Substitutions in an antibody Fv designed against a Bacteroidota mRNA interferase

The target was an mRNA interferase from an unclassified Bacteroidota, possibly a single domain of it.

Target sequence: MSESAPQPRRGDIWFAQHSPTRGREQRGDRPCLVVSHDLFNTGPADLVVACPMTTTERGVRWHVEITPPEANLDQRGFVMSEAVRSMAKGRFRRRVGAIEAGTMDRVEERLRILLDV

Starting Fv (heavy chain H: and light chain L:, each numbered sequentially): VH: QVQLVQSGAEVKKPGSSVKVSCKASGGTLTLSLVSWVRQAPGQGLEWMGWIVANVILINYAQKFQGRVIITADESSNTAYMELNSLKSEDTAVYYCAKRGNLDLYSDTFERGRGMAIWGQGTMVTVSS VL: DIVLTQTPLSLPVSLGDQASISCRSSQSLLDSDGNTYLHWYLQKPGQSPKLLIYKVSNRDSGVPDRFSGSGSGTDFTLKISRVEAEDLGVYFCSQKNKNLRWTFGAGTKLELK

The two are predicted to dock like this:
């Protein structure tokens, strides 16, 4: 196996390319939280499921705040649970850090409601 | 408000396949768990599987594992159920169903409210 | 998988009667989040199923208050205080377990004597 290939794991925050959305936001990499189980993450699909993050506080029920120093963040971030989607592992550029289990529980609670699972 | 409209009735031979469509209008299938349920003539309801398209989450009933393929196309707002290797026992009405309206800003938005929205059903007849 | 056993399978009534339908599960339906994902549907002849009661006791929008649901753990009941002609049909209980797999009871046909 290539040691240089990205290996996103559940609970990781990574900078990743979020294309193919059009416009300004697709020009740079943005952070996202990996939420899929590691058996899926290492599987043959070459995909993970992730929630994009934003630095903009909008007061949305589905957003989960992460405050430095958690996950090695430099500034406050918000996990957008309602924007969850599958993403190709090749989009993942740089690992930032990992969130705490309690933070994952808050994201997972929102995902269960949003996805009705 | 959301309506699920299914493709029309089909007559199939044993060993063939059928693909039933389920198109949503008045709302989106994104973030919506869409279930497939069938009912043989004079029989009860039998769950086949569900999909949440935008996260590639799929779950199949064990009875149909290996014969059923559930997919969705977000661009056409349509879910599909394909059943392969048809047998006469597969003669049934096939339904798609989903939870009620998805309003992310509603205080009443919650999980586990059951399937409030059902398609009209698609009769699939398998005869030799 | 969880088995749901409905009794009776056929329930003959006169209009205006009370009706009571039982659903028993093979294992507790109490989820770790404190909810119980047990639902009731009515299917009228020639129609798709319609949701009546969700999570044991909550009526869906537009369902008359003569319908009530109760129960916990493994034992659940749907009651109709005064049966009307529009209530005739087949009633199904359903559940979604922790593995997100659904099962249905076999149904109870509510019909005129």
């Amino acid at each position: 196996m290539s040691e240089s290939a990205p290996q996103p794991r559940r609970g990781d925050i990574w900078f990743a390319q979020h294309s193919p959305t059009r416009g300004r936001e697709q020009r740079g990499d943005r952070p996202c939280l990996v939420v899929s189980h590691d058996l899926f993450n290492t599987g043959p699909a070459d995909l993970v499921v992730a929630c994009p993050m934003t630095t903009t506080e909008r007061g949305v029920r589905w957003h989960v705040e992460i405050t430095p120093p958690e996950a090695n963040l430099d500034q406050r971030g918000f996990v957008m649970s309602e924007a969850v989607r599958s993403m190709a592992k090749g989009r993942f550029r740089r690992r930032v850090g990992a969130i705490e289990a309690g933070t994952m529980d808050r994201v997972e609670e929102r995902l269960r409601i949003l996805l009705d699972v | 408000q959301v309506q699920l409209v299914q493709s029309g009735a089909e007559v199939k031979k044993p060993g063939s396949s059928v693909k039933v469509s389920c198109k949503a209008s008045g709302g989106t299938l994104t973030l919506s768990l869409v279930s497939w349920v069938r009912q043989a003539p004079g029989q009860g309801l039998e769950w086949m599987g569900w999909i949440v398209a935008n996260v590639i989450l799929i779950n199949y009933a064990q009875k149909f594992q290996g014969r059923v393929i559930i997919t969705a196309d977000e661009s056409s707002n349509t879910a599909y159920m394909e059943l392969n290797s048809l047998k006469s026992e597969d003669t049934a009405v096939y339904y798609c169903a989903k939870r009620g309206n998805l309003d992310l800003y509603s205080d009443t938005f919650e999980r586990g409210r059951g399937m409030a929205i059902w398609g009209q059903g698609t009769m699939v007849t398998v005869s030799s | 998988d969880i088995v749901l056993t409905q009794t009776p399978l056929s329930l003959p009534v006169s209009l205006g009667d009370q009706a009571s339908i039982s659903c028993r599960s093979s294992q507790s339906l109490l989820d770790s989040d404190g909810n119980t994902y047990l639902h009731w549907y009515l299917q009228k002849p020639g129609q798709s199923p319609k949701l009546l009661i969700y999570k044991v006791s909550n009526r869906d929008s537009g369902v008359p208050d003569r319908f009530s649901g109760s129960g916990s753990g493994t034992d659940f009941t749907l009651k109709i205080s005064r049966v009307e002609a529009e209530d005739l049909g087949v009633y199904f209980c359903s559940q979604k377990n922790k593995n997100l797999r659904w099962t249905f009871g076999a149904g109870t046909k509510l019909e005129l004597k």

All structures and binding effects described here were computed, and none was measured.

The first mutant was H:R99F + H:S106T, both in CDR-H3. H:R99 had donated hydrogen bonds to the backbone of target I113 and L114 and rested against target D116, while H:S106 only grazed target R61. The pair was predicted to be very harmful, and the starting design remained the running best. No reliable bound structure emerged. Phenylalanine has neither charge nor a side-chain donor to offer the carbonyls at the end of the target's helix, which was a plausible cause, although the two substitutions could not be separated.

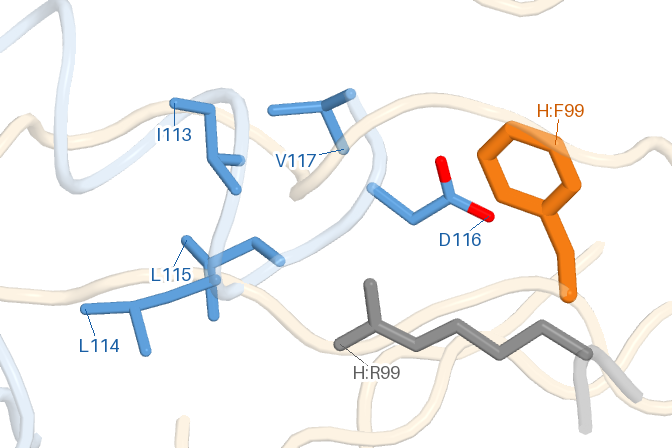
H:R99F laid onto the earlier design's pose beside target I113 through V117, with the old side chain gray, the new one orange and target residues blue. Only one of the repeated predictions is pictured each time, with dashes for its possible hydrogen bonds; a bond that most other predictions lack is treated as absent in the text.

H:V55I added a methylene group to a CDR-H2 residue that sat against target V49 and V84. It was predicted to be harmless, with no real gain, and was not kept. The isoleucine held both contacts and also reached target R85, but H:L104 lost its packing on target W62 and H:R111 its packing on target R112. This hydrophobic patch apparently had room for either branched side chain.

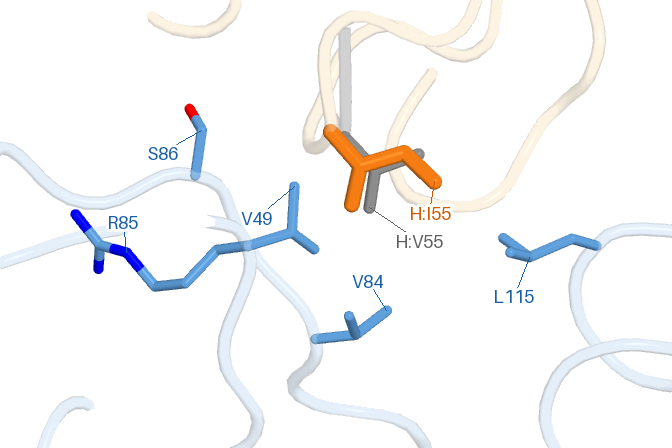
H:V55I with target V49, V84, R85, S86 and L115.

H:R99S + H:G112E replaced the arginine that bonded to the backbone of target I113 and L114, along with a CDR-H3 glycine whose backbone bonded to target D116. The prediction was that this would be severely harmful, and the complex could not be modelled with confidence. Serine is probably too short to reach those carbonyls, and glutamate would bring a negative charge close to the aspartate. Either could have been responsible.

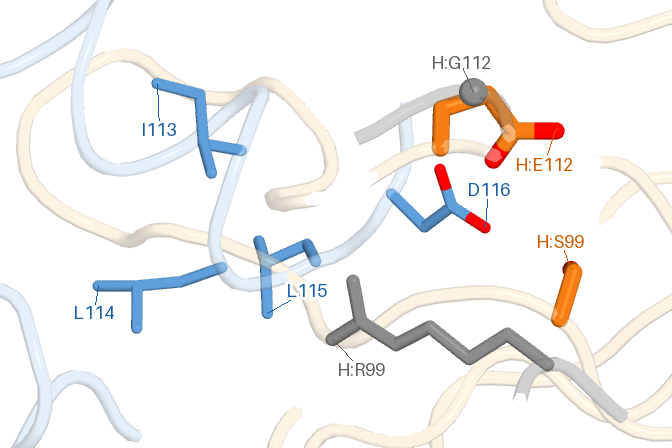
H:R99S + H:G112E laid onto the earlier design's pose, with target I113, L114, L115 and D116.

H:F109Y + L:L100Y put tyrosines into CDR-H3 and CDR-L3. H:F109 had nestled against target W62, I113 and L114 and made a backbone hydrogen bond to target R61, and L:L100 had touched target V117. This mutant was predicted to be harmful and was dropped. H:Y109 kept W62 and I113 and bonded to the I113 backbone, but gave up R61 and L114, while L:Y100 still touched V117. Nearby, H:R99 lost its bond to I113 and gained a salt bridge with D116, H:R111 bonded to the backbone of target R112, H:W50 reached V117, and H:L104 stopped packing on W62. The added hydroxyl at H:109 may have displaced the ring from a hydrophobic seat, but the light-chain substitution could share the blame.

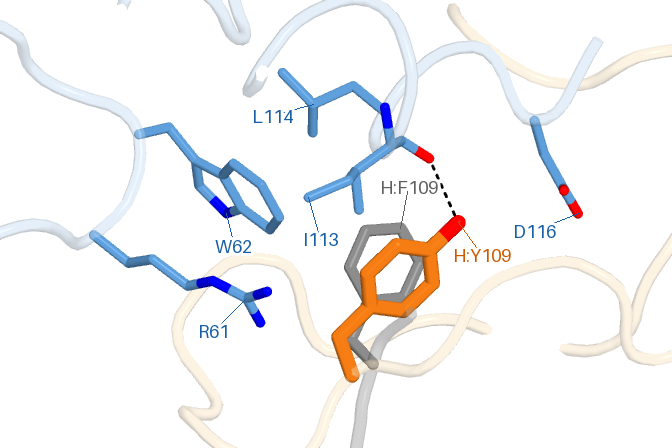
H:F109Y with target R61, W62, I113, L114 and D116.

L:S32K changed a CDR-L1 serine that had no lasting contact with the target. It came out as harmless in the prediction, but offered no advantage and was left behind. The lysine found no steady partner either, which probably explains its lack of effect. H:R99 lost its bond to target I113 and H:R111 its contact with target R112, at no evident cost.

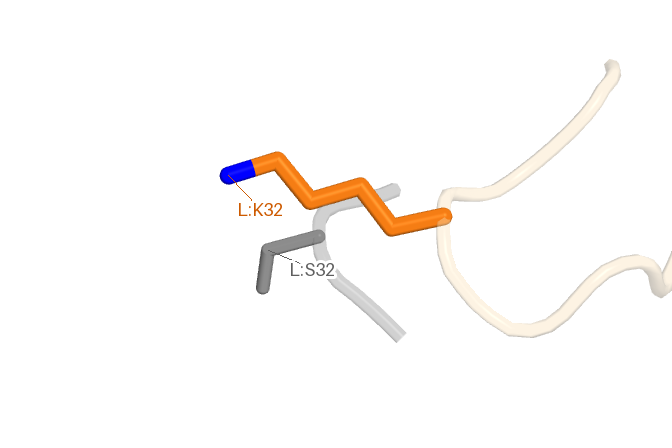
L:S32K, with no target residue near enough to be drawn.

H:R99Y changed only the arginine that bonded to target I113 and L114 and lay against D116. By itself it was predicted to be very harmful, leaving no trustworthy pose. Replacing this one residue was therefore enough to undo the modelled interface. Together with the phenylalanine and serine mutants, the result suggested that the site needs a long, flexible, positively charged donor, and that a hydroxyl is no substitute.

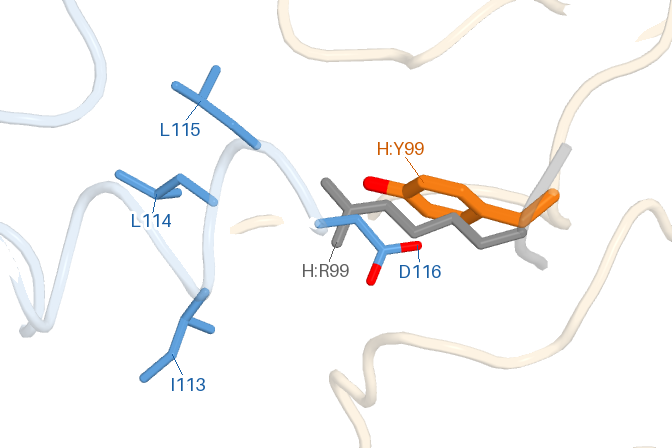
H:R99Y with target I113, L114, L115 and D116.

In H:L33I + H:G112S, the CDR-H1 leucine had only brushed target L115, D116 and V117, and the glycine had supplied its backbone bond to D116. The combination was predicted to be harmful and was discarded. H:I33 packed against V117 and H:S112 preserved the backbone bond, but H:R111 no longer leaned on D116. Even a small side chain at H:112 may have disturbed the loop, though the contacts did not show which substitution was at fault.

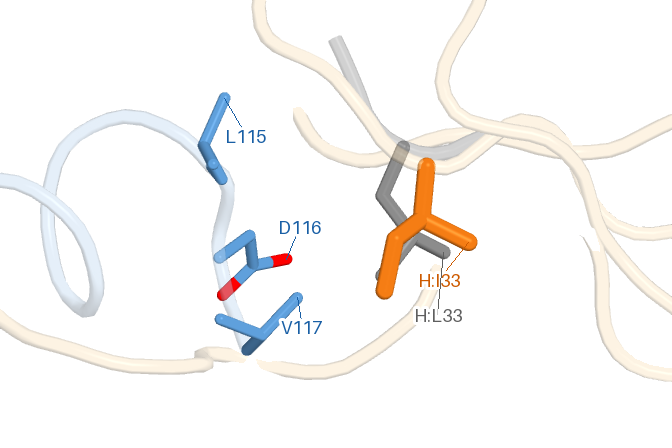
H:L33I with target L115, D116 and V117.

H:L104W + H:G112W introduced two tryptophans into CDR-H3. H:L104 had packed against target W62 and E82 and bonded to W62 through its backbone, and H:G112 had bonded to target D116. The predicted effect was strongly harmful, with no dependable binding mode. Crowding was a reasonable guess, especially where a glycine had brought the main chain up to the target, but neither tryptophan was tested alone.

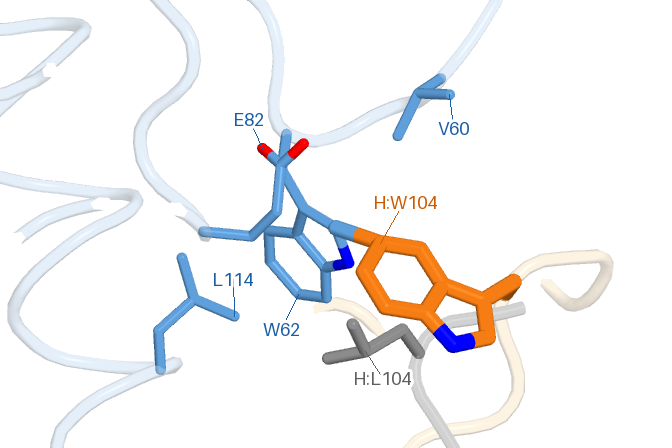
H:L104W with target V60, W62, E82 and L114.

H:R111L replaced a CDR-H3 arginine that lay along target R112, I113 and D116 and hydrogen bonded to the backbone of V117, the last residue of the target sequence. It was predicted to be harmful, so the starting design still stood. The leucine made only glancing contact with those three residues, and the bond to V117 was gone. A shorter, nonpolar side chain seemed poorly suited to this acidic end of the chain.

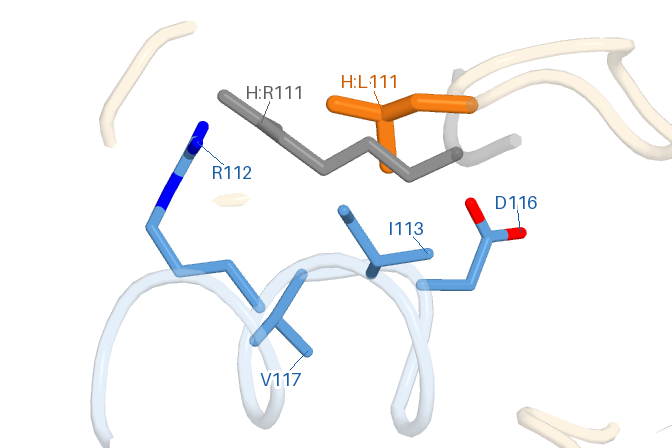
H:R111L with target R112, I113, D116 and V117.

H:L33S + H:L104D made two leucines polar, the first lightly touching target L115 through V117 and the second resting on target W62 and E82. This too was predicted to be harmful and was not kept. H:S33 barely reached L115. H:D104 touched target V60, paired its backbone with that of R61 and hydrogen bonded to W62, while H:L102 picked up W62 and I113 and H:F109 packed on R61. Meanwhile H:R99 lost its bond to I113 and H:R111 its contact with D116. The loop seemed to have rearranged, perhaps because aspartate is unwelcome near E82, but the serine may also have contributed.

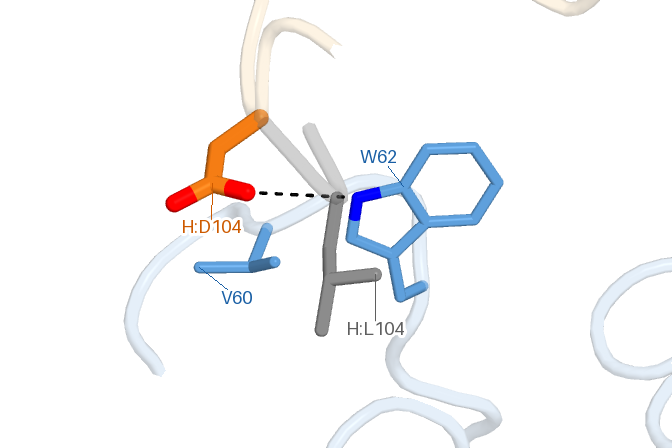
H:L104D with target V60 and W62, the old binder laid onto the new pose.

H:S106Y placed a large ring at a CDR-H3 position that had only skimmed target R61. The substitution was predicted to be harmful, and it was rejected. No confident complex was obtained, so there were no contacts to explain the result. An effect on the shape of the loop was one possibility.

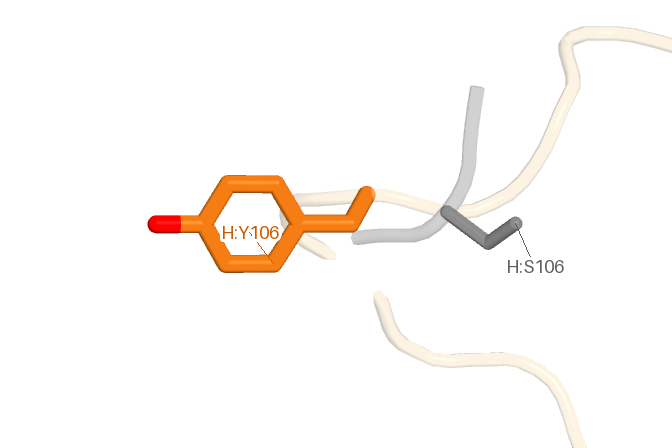
H:S106Y, with no target residue within drawing range.

H:R111K exchanged one basic residue for another at the position that touched target R112, I113 and D116 and bonded to V117. It was predicted to be helpful and became the running best. The lysine retained I113, D116 and the bond to the V117 backbone, but not R112, and H:L104 lost its packing on target W62. Unlike leucine, lysine preserved the reach, charge and donor that this position seemed to need. The contacts did not explain why it surpassed arginine.

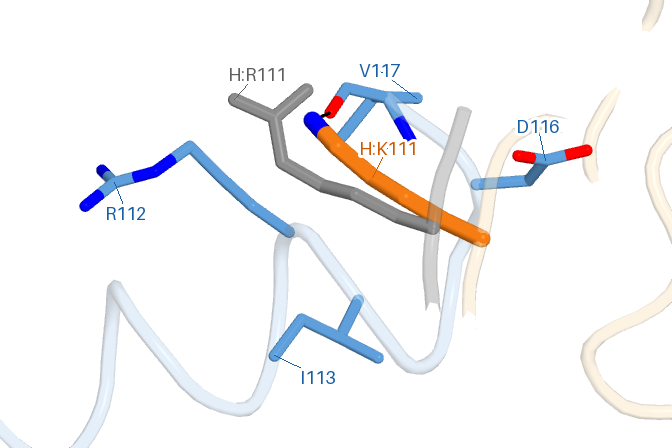
H:R111K with target R112, I113, D116 and V117.

H:Y105N + L:L100Y was built on the design carrying H:K111. The CDR-H3 tyrosine had lain against target V60 and W62, and L:L100 against target V117. The pair was predicted to be highly harmful and was set aside. H:N105 made no persistent contact, whereas L:Y100 stayed on V117. Losing the ring that covered V60 and W62 was a likely cause, but L:L100Y had now appeared in two unfavorable mutants and could not be cleared.

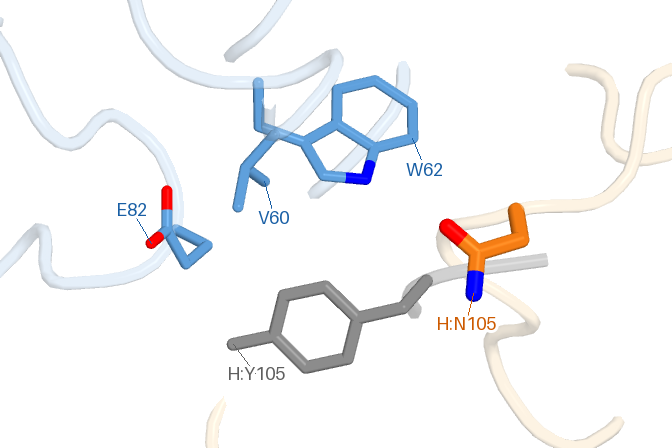
H:Y105N with target V60, W62 and E82.

H:L33Q + H:V55I was also made on the H:K111 design, in which H:L33 packed against target D116 and H:V55 against target V49, V84 and L115. It was predicted to be very helpful and became the running best. H:Q33 hydrogen bonded to the backbone of L115 and D116, and H:I55 added R85 to the valine's contacts. H:L31 now touched L115, while H:I56 left target S86 and H:R99 no longer packed on D116. Glutamine plausibly had both the length and the polar tip to satisfy backbone groups, whereas leucine and isoleucine lack the tip and serine lacks the length. Since H:V55I alone had made little difference, glutamine was the likelier source of the gain. However, it was never tested alone, and the two may have cooperated.

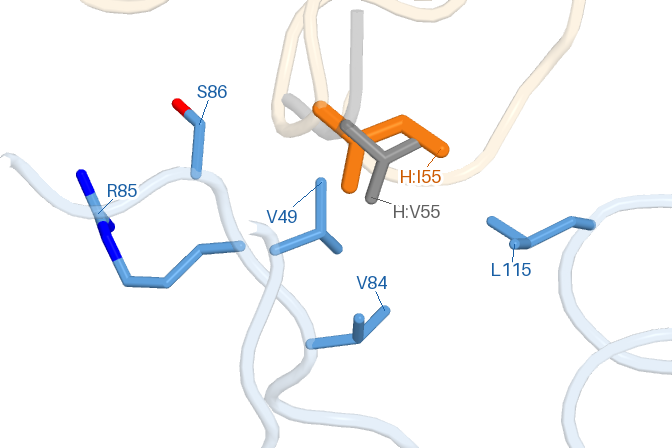
H:V55I with target V49, V84, R85, S86 and L115.

The overall best design carried H:L33Q + H:V55I + H:R111K. Its interface was modelled with confidence, and it was predicted to bind far better than the starting Fv.

Final sequence: VH: QVQLVQSGAEVKKPGSSVKVSCKASGGTLTLSQVSWVRQAPGQGLEWMGWIVANIILINYAQKFQGRVIITADESSNTAYMELNSLKSEDTAVYYCAKRGNLDLYSDTFEKGRGMAIWGQGTMVTVSS VL: DIVLTQTPLSLPVSLGDQASISCRSSQSLLDSDGNTYLHWYLQKPGQSPKLLIYKVSNRDSGVPDRFSGSGSGTDFTLKISRVEAEDLGVYFCSQKNKNLRWTFGAGTKLELK

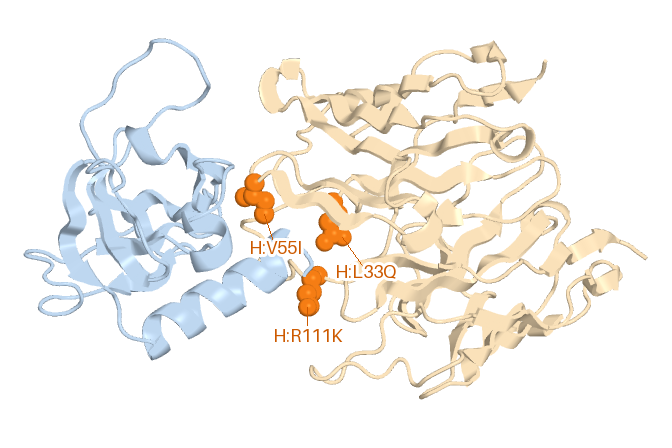
The whole final complex, with the target pale blue, the binder pale orange and the side chains that differ from the start shown as orange spheres.

The predictions favored a binder that surrounds target I113 through V117 with hydrogen-bond donors, many aimed at the backbone. That meant arginine at H:99, lysine at H:111 and probably glutamine at H:33, with the H:G112 backbone and the L:K96 salt bridge holding target D116. Hydrophobic side chains flanked this polar core: H:F109 on target W62 and I113, H:Y105 on V60, L:L100 on V117, and valine or isoleucine at H:55 on V49, V84 and L115. H:N54 bonded to the backbone of target V84 and S86 throughout, although it was never varied.

The predictions most clearly disfavored tyrosine at H:99 or H:106 and leucine at H:111. On weaker evidence from paired substitutions, they also argued against any side chain at H:112, tryptophan or aspartate at H:104, asparagine at H:105, and tyrosine at H:109 or L:100.